# Worked Swaps: a Nanobody against a BrxA/BrxB Family Bacilliredoxin

Target, a BrxA/BrxB family bacilliredoxin from Bacteroidota: MEQSNLTKITQQPSYDAVYVQPMREELTAVGCKELLTPEDVDKALDRNDDKTILVVINSVCGCSAGSGRPGVMMALQNSSIPDELYTLFGGMEKDAIDWYRNKYLANHQTSSPHIALFRNGEPVAIFKRSDIDGHTAESIASQLVVIFNNECSNTGPSISAKDFENITQGKYGCYTDLGKDKN

Starting nanobody, numbered sequentially along the chain: QVQLVESGGGLVQAGDSLRLSCAASGRTSSVTDQGWFRQALGKEREFVAVIKFVTDTTYYTDSVKGRFTISRDNAKNTVYLQMNSLKPEDTAVYYCARQRGYTPGENLREGDYDYWGQGTQVTVSS

A model of the two together, with the target as the first chain:
Amino acid sequence: MEQSNLTKITQQPSYDAVYVQPMREELTAVGCKELLTPEDVDKALDRNDDKTILVVINSVCGCSAGSGRPGVMMALQNSSIPDELYTLFGGMEKDAIDWYRNKYLANHQTSSPHIALFRNGEPVAIFKRSDIDGHTAESIASQLVVIFNNECSNTGPSISAKDFENITQGKYGCYTDLGKDKN
Amino acid sequence: QVQLVESGGGLVQAGDSLRLSCAASGRTSSVTDQGWFRQALGKEREFVAVIKFVTDTTYYTDSVKGRFTISRDNAKNTVYLQMNSLKPEDTAVYYCARQRGYTPGENLREGDYDYWGQGTQVTVSS
């Protein structure tokens, strides 16, 4: 694969920036940082330090809104969470998403929405669209918490319980230690 | 990267029991699914059983339900297949398989798995 200019924008967004902003904010409010360029993707994932890195491809679709984002938001309130938390927006930062998929998911089916955990540039877990669509946020959060408890050592929650309640307006419960207590 | 080694195969009589082991070495995710497949002479490789760590569930092909039990010893990084009430039609080469990384779902197809052992022969005579 020919290496592209990591700062060059070659693809236009599919959606109005104002329209998607609240969807981005659901994840940034719980501690995710946005990856906007291929360079941002490499800074997050081109590493060999044994840290665990969460990457979420956010999306306008109803399954992202109803299951994907809330599942991640709840799982990040667990006592063990990934060391670094990132998000990409499907249909918006297309060059960054293409670079992410081509370099870090070369041997995997790709989708939007998408949730993945990485260590040393390799996926430890991948939830594709079919693993999100048709599933509850609670089911996704449950699985993520088991994975986090077994693979991660950074201390959660990602934000305080008060801040989480305020951001979600009590819509989603506090899911500390949602997974099984066994590693 | 990951090496899977099966053991425990052999020649047995119908009605006997046999326990297969699959030891994994190398760098693996601790949360990945691991399963057993088998291939009888002249047939395609077929799913037998899977143990899923994240959801703490197991799945079996219909022909072995109630007779075979898959289990896992995480400390030894080993998965077992206990095969009871063996029948001549269980005769096959048994392969263990493991995912590179966790994916949700039942994972009942060869394509759901990345790492494969070399297989161990099980022969059940009548």

All structures and outcomes here are computed, not measured, and real binding may differ.

## Mutant 1: p.Ser30Gly

Thinking about p.Ser30Gly, in the binder's CDR1, worth it?

Result: Probably not; binding is predicted to fall, and by a large margin. The template stays as it is. Ser30 only grazes the target's Asn150 and Glu151, while Gly30 gains a backbone hydrogen bond to Glu151. The contacts therefore don't explain the drop. Glycine's extra flexibility may unsettle the loop, but that is only an inference.

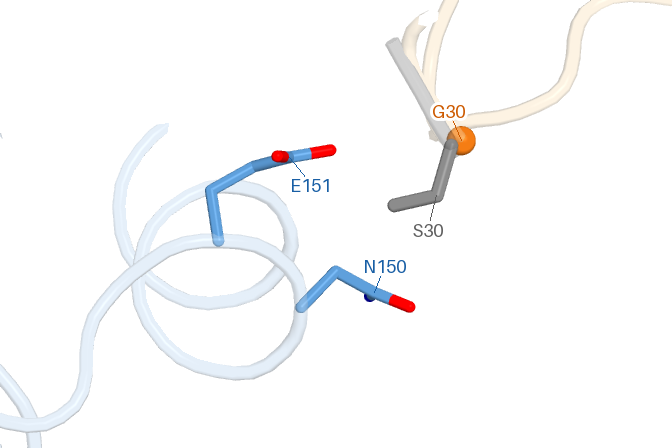
The binder's p.Ser30Gly swap, with the old side chain in gray, the new residue in orange and the target's Asn150 and Glu151 in blue. Each close-up shows one of several predicted models, with close polar atoms joined by dashes; the discussion ignores those that don't recur across predictions.

## Mutant 2: p.Ser29Gly

What's the binding outcome of p.Ser29Gly, one position earlier in CDR1?

Result: A large reduction, by prediction, so the template is kept. In the template, Ser29 hydrogen-bonds to the target's Glu151. Glycine has no side chain to offer that bond, which probably contributes to the loss. The model finds no reliable placement for the mutant, so its new contacts can't be read.

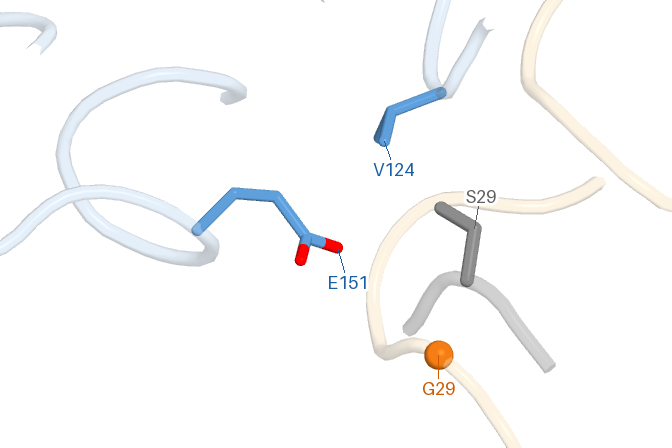
The binder's p.Ser29Gly swap, drawn with the target's Val124 and Glu151.

## Mutant 3: p.Thr28Ile

Does p.Thr28Ile, also in CDR1, make this binder a better binder?

Result: Yes, it is predicted to, and the mutant becomes the new template. Neither Thr28 nor Ile28 holds a steady contact with the target, so the interface doesn't show where the gain comes from. Any benefit would have to be indirect.

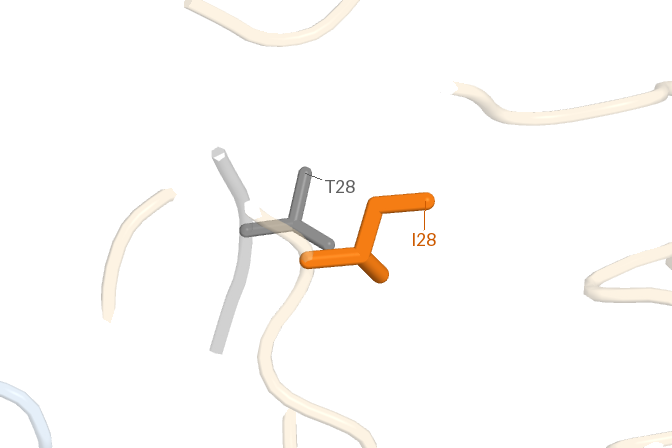
The binder's p.Thr28Ile swap, with no target residue close enough to be drawn.

## Mutant 4: p.Tyr102Asp

Thinking about p.Tyr102Asp, in CDR3 of the template that now carries Ile28, worth it?

Result: Probably not; a steep fall in binding is predicted, and the template stands. Tyr102 pairs backbone to backbone with the target's Val124 and Ile126, packs against Ala125, Phe127 and Ile147, and hydrogen-bonds to Gln143. Aspartate is smaller and charged, a likely mismatch for those nonpolar neighbors. The mutant has no dependable predicted pose.

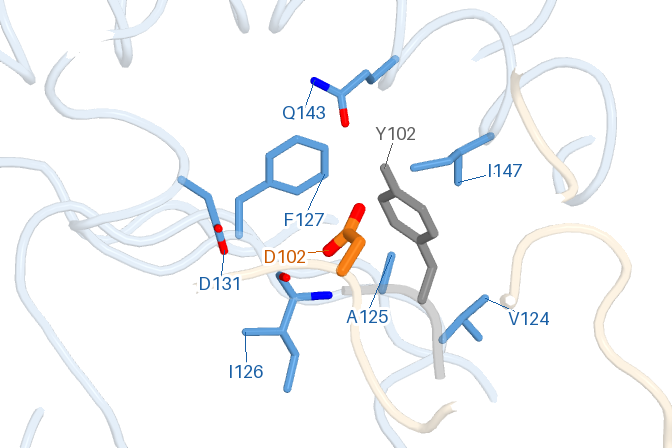
The binder's p.Tyr102Asp swap, laid onto the earlier design's pose, near the target's Val124, Ala125, Ile126, Phe127, Gln143 and Ile147.

## Mutant 5: p.Tyr102Arg with p.Pro104Leu

What's the binding outcome of p.Tyr102Arg and p.Pro104Leu, made together in CDR3?

Result: A reduction, predicted to be large; the template is unchanged. Tyr102 has the contacts just described, and Pro104 rests against the target's Phe127 and Asp131. Arginine brings a charge to Tyr102's largely nonpolar surroundings, a plausible problem. Still, the pair can't be separated, and without a trustworthy pose neither new side chain can be assigned contacts.

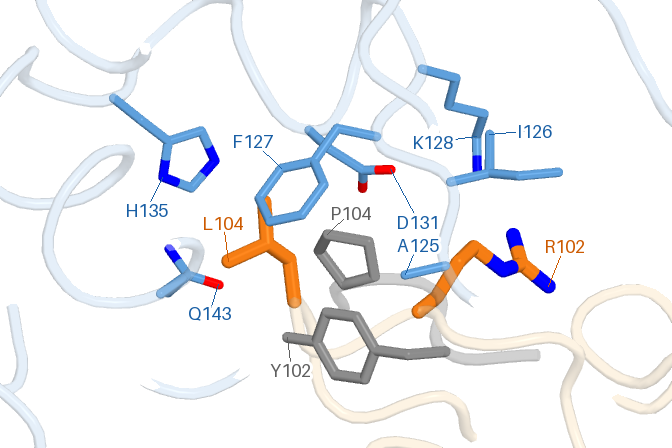
The binder's p.Tyr102Arg and p.Pro104Leu swaps, near the target's Ala125, Phe127, Asp131 and Gln143.

## Mutant 6: p.Val54Glu

Does p.Val54Glu, in CDR2, make this binder a better binder?

Result: No, a much worse one, according to the prediction, and the template carries on. Val54 packs against the target's Gln143, Val146 and Ile147. Glutamate puts a negative charge where a small nonpolar side chain had been, which probably suits Val146 and Ile147 poorly. Once more, the mutant's pose is too uncertain to interpret.

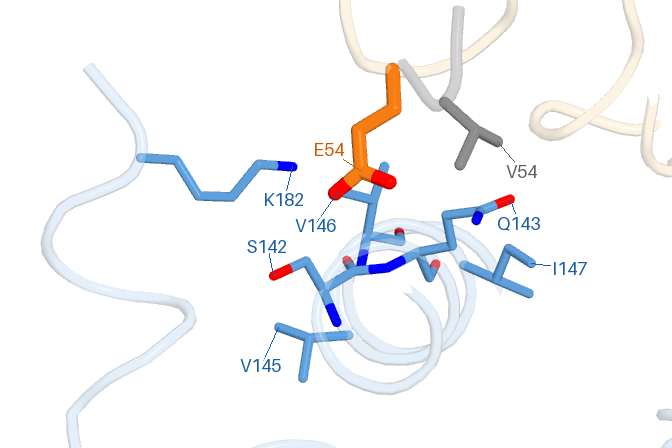
The binder's p.Val54Glu swap, laid onto the earlier design's pose, near the target's Gln143, Val146 and Ile147.

## Mutant 7: p.Ser30Arg

Thinking about p.Ser30Arg, back in CDR1, worth it?

Result: Not for binding; essentially no change is expected, and the swap isn't carried forward. Arg30, like Ser30, makes only marginal contact with the target's Asn150 and Glu151. Elsewhere, the binder's Arg100 gains a salt bridge with the target's Glu122, yet the predicted outcome hardly moves. The side chain at 30 seems to matter little here.

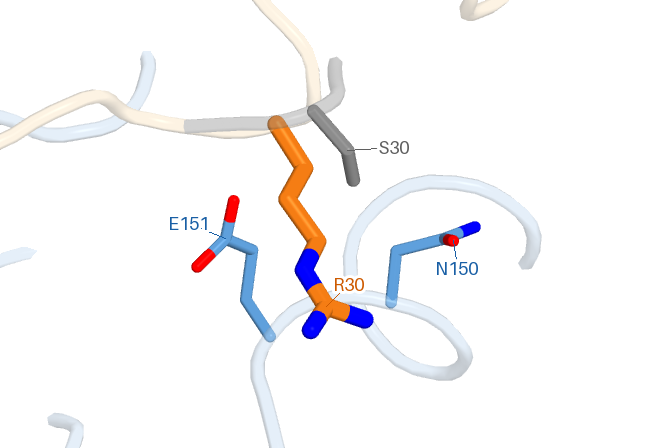
The binder's p.Ser30Arg swap beside the target's Asn150 and Glu151.

## Mutant 8: p.Phe53Tyr with p.Thr103Asp

What's the binding outcome of p.Phe53Tyr in CDR2 combined with p.Thr103Asp in CDR3?

Result: A reduction, by prediction, and the template holds. Tyr53 keeps Phe53's packing on the target's Val146 and Asn150 and adds a hydrogen bond to Asn150. Thr103 had only a slight contact with Ile126; Asp103 forms a salt bridge with the target's Lys128 but sits close to Asp131, another negative charge. That repulsion may offset the new bridge. The binder's Val31 also loses its packing on Glu151. Which swap is responsible remains open.

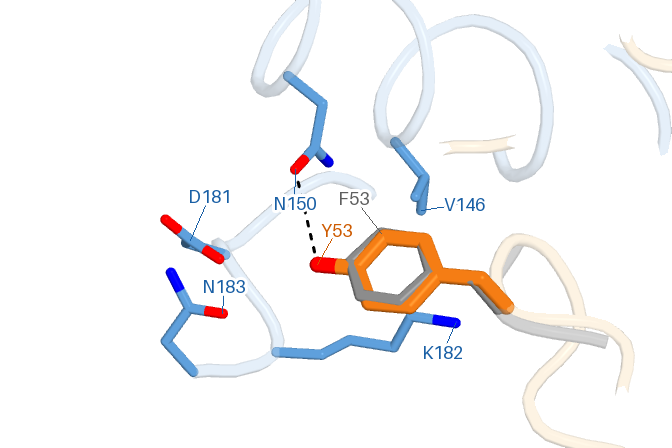
The binder's p.Phe53Tyr swap, near the target's Val146 and Asn150.

## Mutant 9: p.Thr55Val with p.Gly101Phe

Does pairing p.Thr55Val in CDR2 with p.Gly101Phe in CDR3 make this binder a better binder?

Result: Yes, the prediction says it does, and both swaps enter the template. Val55 packs on the target's Gln143 just as Thr55 did. Gly101 had little contact with Pro123 and Val124, whereas Phe101 packs against both, plus His108 and Ile126. A large aromatic side chain covering this patch is a reasonable explanation, though the pair isn't separated. Two salt bridges also appear: the binder's Arg27 with the target's Asp50, and Arg100 with Glu122.

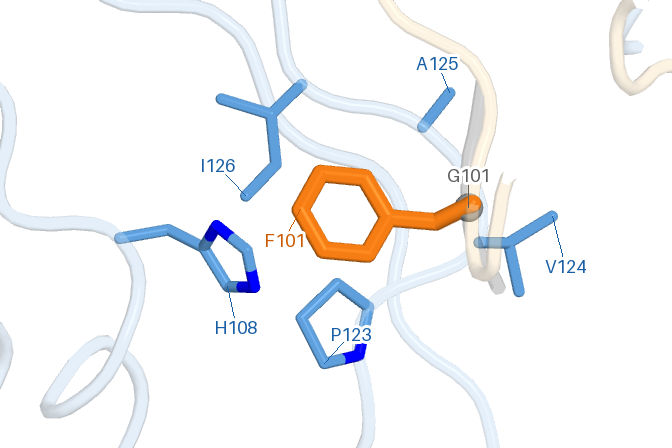
The binder's p.Gly101Phe swap, near the target's His108, Pro123, Val124 and Ile126.

## Mutant 10: p.Val31Ile with p.Arg109Glu

Thinking about p.Val31Ile in CDR1 and p.Arg109Glu in CDR3, on the template with Val55 and Phe101, worth it?

Result: Not for binding; no real change is expected, so the template remains. Val31 packs on the target's Asn150 and Glu151, and the larger Ile31 also reaches Ile147. Position 109 has no steady target contact with either residue. The added packing doesn't translate into a predicted gain, though an opposing effect from the other swap can't be excluded.

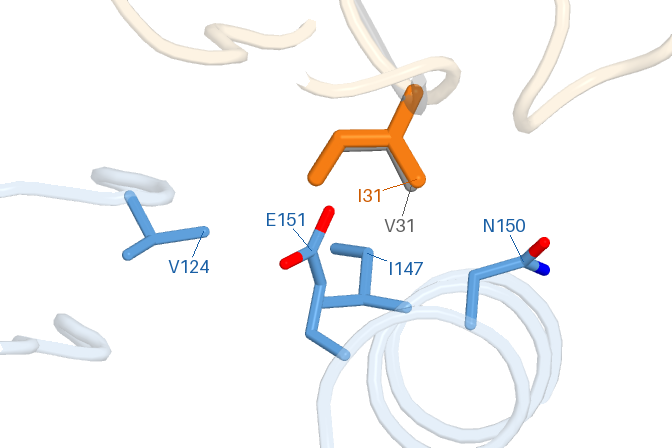
The binder's p.Val31Ile swap, near the target's Ile147, Asn150 and Glu151.

## Mutant 11: p.Pro104Asn

What's the binding outcome of p.Pro104Asn, in CDR3?

Result: A reduction is predicted, and the template is retained. Pro104 packs on the target's Phe127 and Asp131; Asn104 keeps only Asp131. A polar side chain is probably a weaker partner for the aromatic Phe127.

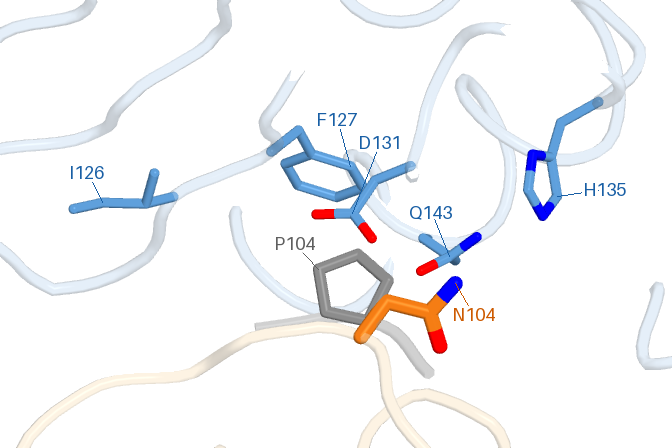
The binder's p.Pro104Asn swap, near the target's Phe127 and Asp131.

## Mutant 12: p.Val54Ile with p.Tyr102Trp

Does p.Val54Ile in CDR2, together with p.Tyr102Trp in CDR3, make this binder a better binder?

Result: No, a far worse one by prediction; the template persists. Ile54 retains all of Val54's contacts. Trp102 keeps the backbone pairing and the nonpolar packing, but it packs on the target's Gln143 instead of hydrogen-bonding to it. Away from the swaps, Ser29 loses its hydrogen bond to Glu151, and Arg27 loses its salt bridge with Asp50 while moving away from the like-charged Arg119. The lost polar contacts may contribute, but the blame can't be divided.

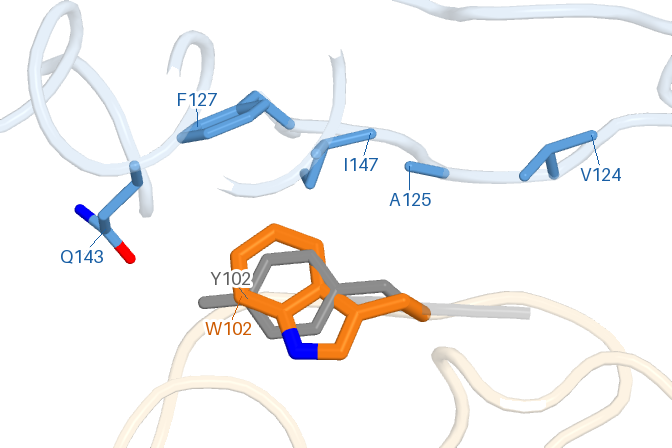
The binder's p.Tyr102Trp swap, near the target's Val124, Ala125, Phe127, Gln143 and Ile147.

## Mutant 13: p.Ser30Arg

Thinking about p.Ser30Arg again, now on the newer template, worth it?

Result: Not for binding; the prediction is about level, and the template stays. Both Ser30 and Arg30 lie at the fringe of the target's Asn150 and Glu151. A longer, charged side chain finds no firm partner there, which fits the flat result.

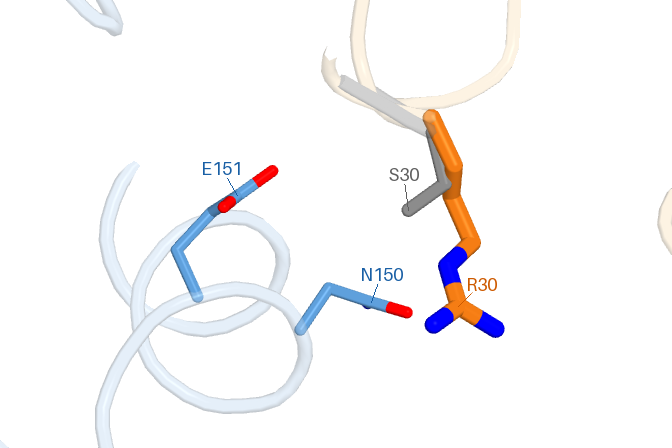
The binder's p.Ser30Arg swap on the newer template, beside the target's Asn150 and Glu151.

## Mutant 14: p.Val54Leu with p.Pro104Gly

What's the binding outcome of p.Val54Leu in CDR2 with p.Pro104Gly in CDR3?

Result: A severe reduction, the model predicts, leaving the template in place. Leu54 preserves the packing on the target's Gln143, Val146 and Ile147. Gly104 gives up Pro104's packing on Phe127 and Asp131 for a backbone hydrogen bond to Lys128. Nearby, Val55 and Tyr102 both lose their contacts with Gln143, and Arg27 is no longer close to Arg119. Lost side-chain packing at 104 may be part of the cause, but the swaps are not tested apart.

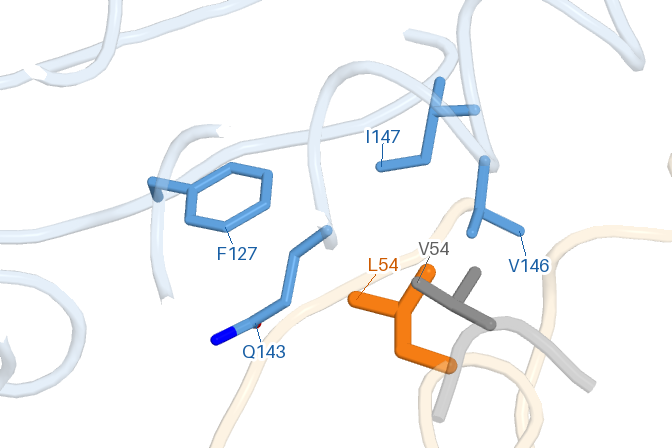
The binder's p.Val54Leu swap, near the target's Gln143, Val146 and Ile147.

## Mutant 15: p.Tyr102Met with p.Pro104Phe

Does combining p.Tyr102Met and p.Pro104Phe, both in CDR3, make this binder a better binder?

Result: No, it is predicted to be much worse, and the template survives. Met102 keeps the backbone pairing and the packing on the target's Ala125 and Ile147, but loses Phe127 and the hydrogen bond to Gln143. Phe104 holds Phe127 and Asp131 and adds Gln143. Ser30 gains a backbone hydrogen bond to Glu151, while Val55 loses Gln143. Methionine can't replace tyrosine's aromatic ring and hydroxyl, a likely but unisolated factor.

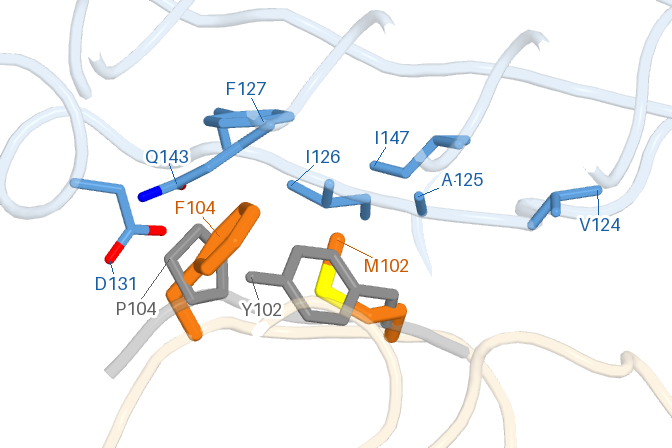
The binder's p.Tyr102Met and p.Pro104Phe swaps, near the target's Ala125, Phe127, Asp131, Gln143 and Ile147.

## Mutant 16: p.Val55Ala with p.Phe101Gly

Thinking about p.Val55Ala in CDR2 and p.Phe101Gly in CDR3, worth it?

Result: Probably not; binding is predicted to drop sharply, and the template is final. Ala55 has no steady contact with the target's Gln143, which Val55 packs against. Gly101 gives up Phe101's packing on His108, Pro123, Val124 and Ile126, keeping only faint contact around Val124. Both swaps shrink a nonpolar side chain, so lost packing is the likely reason, shared in unknown proportion.

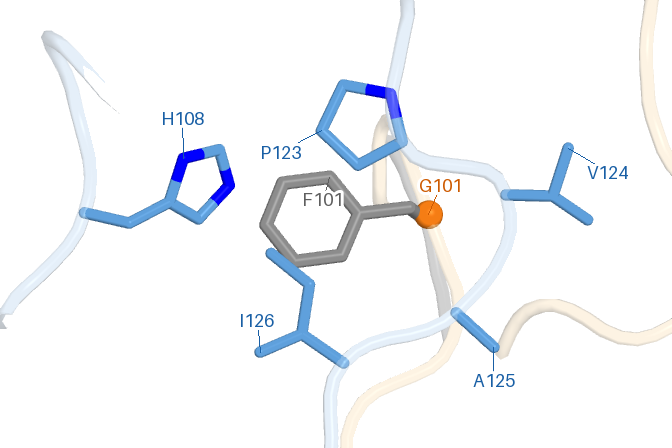
The binder's p.Phe101Gly swap, near the target's His108, Pro123, Val124 and Ile126.

## The best design

The overall best is mutant 9, which combines p.Thr28Ile, p.Thr55Val and p.Gly101Phe. It is predicted to bind far better than the starting nanobody.

Final sequence: QVQLVESGGGLVQAGDSLRLSCAASGRISSVTDQGWFRQALGKEREFVAVIKFVVDTTYYTDSVKGRFTISRDNAKNTVYLQMNSLKPEDTAVYYCARQRFYTPGENLREGDYDYWGQGTQVTVSS

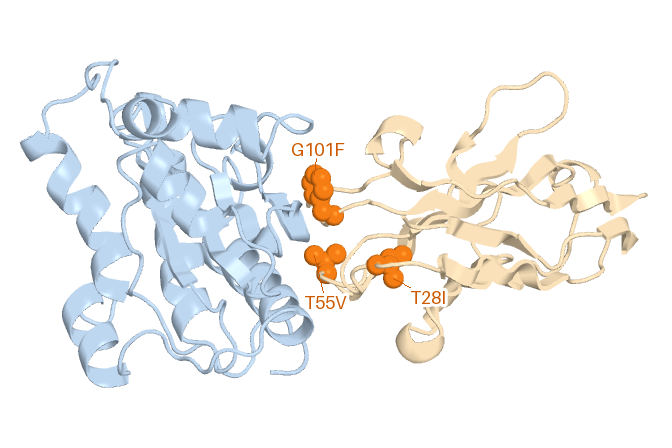
The whole final complex, with the target in pale blue, the binder in pale orange and the side chains that differ from the start as orange spheres.

## What this target wants from a binder

The predictions favor tyrosine at binder position 102, where it combines backbone pairing, packing on the target's Ala125, Phe127 and Ile147, and a hydrogen bond to Gln143. Every replacement there is predicted to do much worse, although only aspartate is tested alone.

Position 54 favors a nonpolar side chain facing Val146 and Ile147, and glutamate is best avoided. Isoleucine and leucine keep the contacts, but each is tested only beside another swap. At 104, proline is favored over asparagine; leucine, glycine and phenylalanine appear only in losing pairs.

Phenylalanine at 101 and valine at 55 are favored as a pair, with the aromatic ring covering His108, Pro123, Val124 and Ile126. In CDR1, serine at 29 is favored for its bond to Glu151. Position 30 tolerates arginine but not glycine, and isoleucine at 28 helps for reasons the contacts don't reveal.

The broader lesson is to match nonpolar patches with nonpolar or aromatic side chains, and to keep the polar contacts to Gln143 and Glu151. An added hydrogen bond or salt bridge doesn't guarantee a better prediction.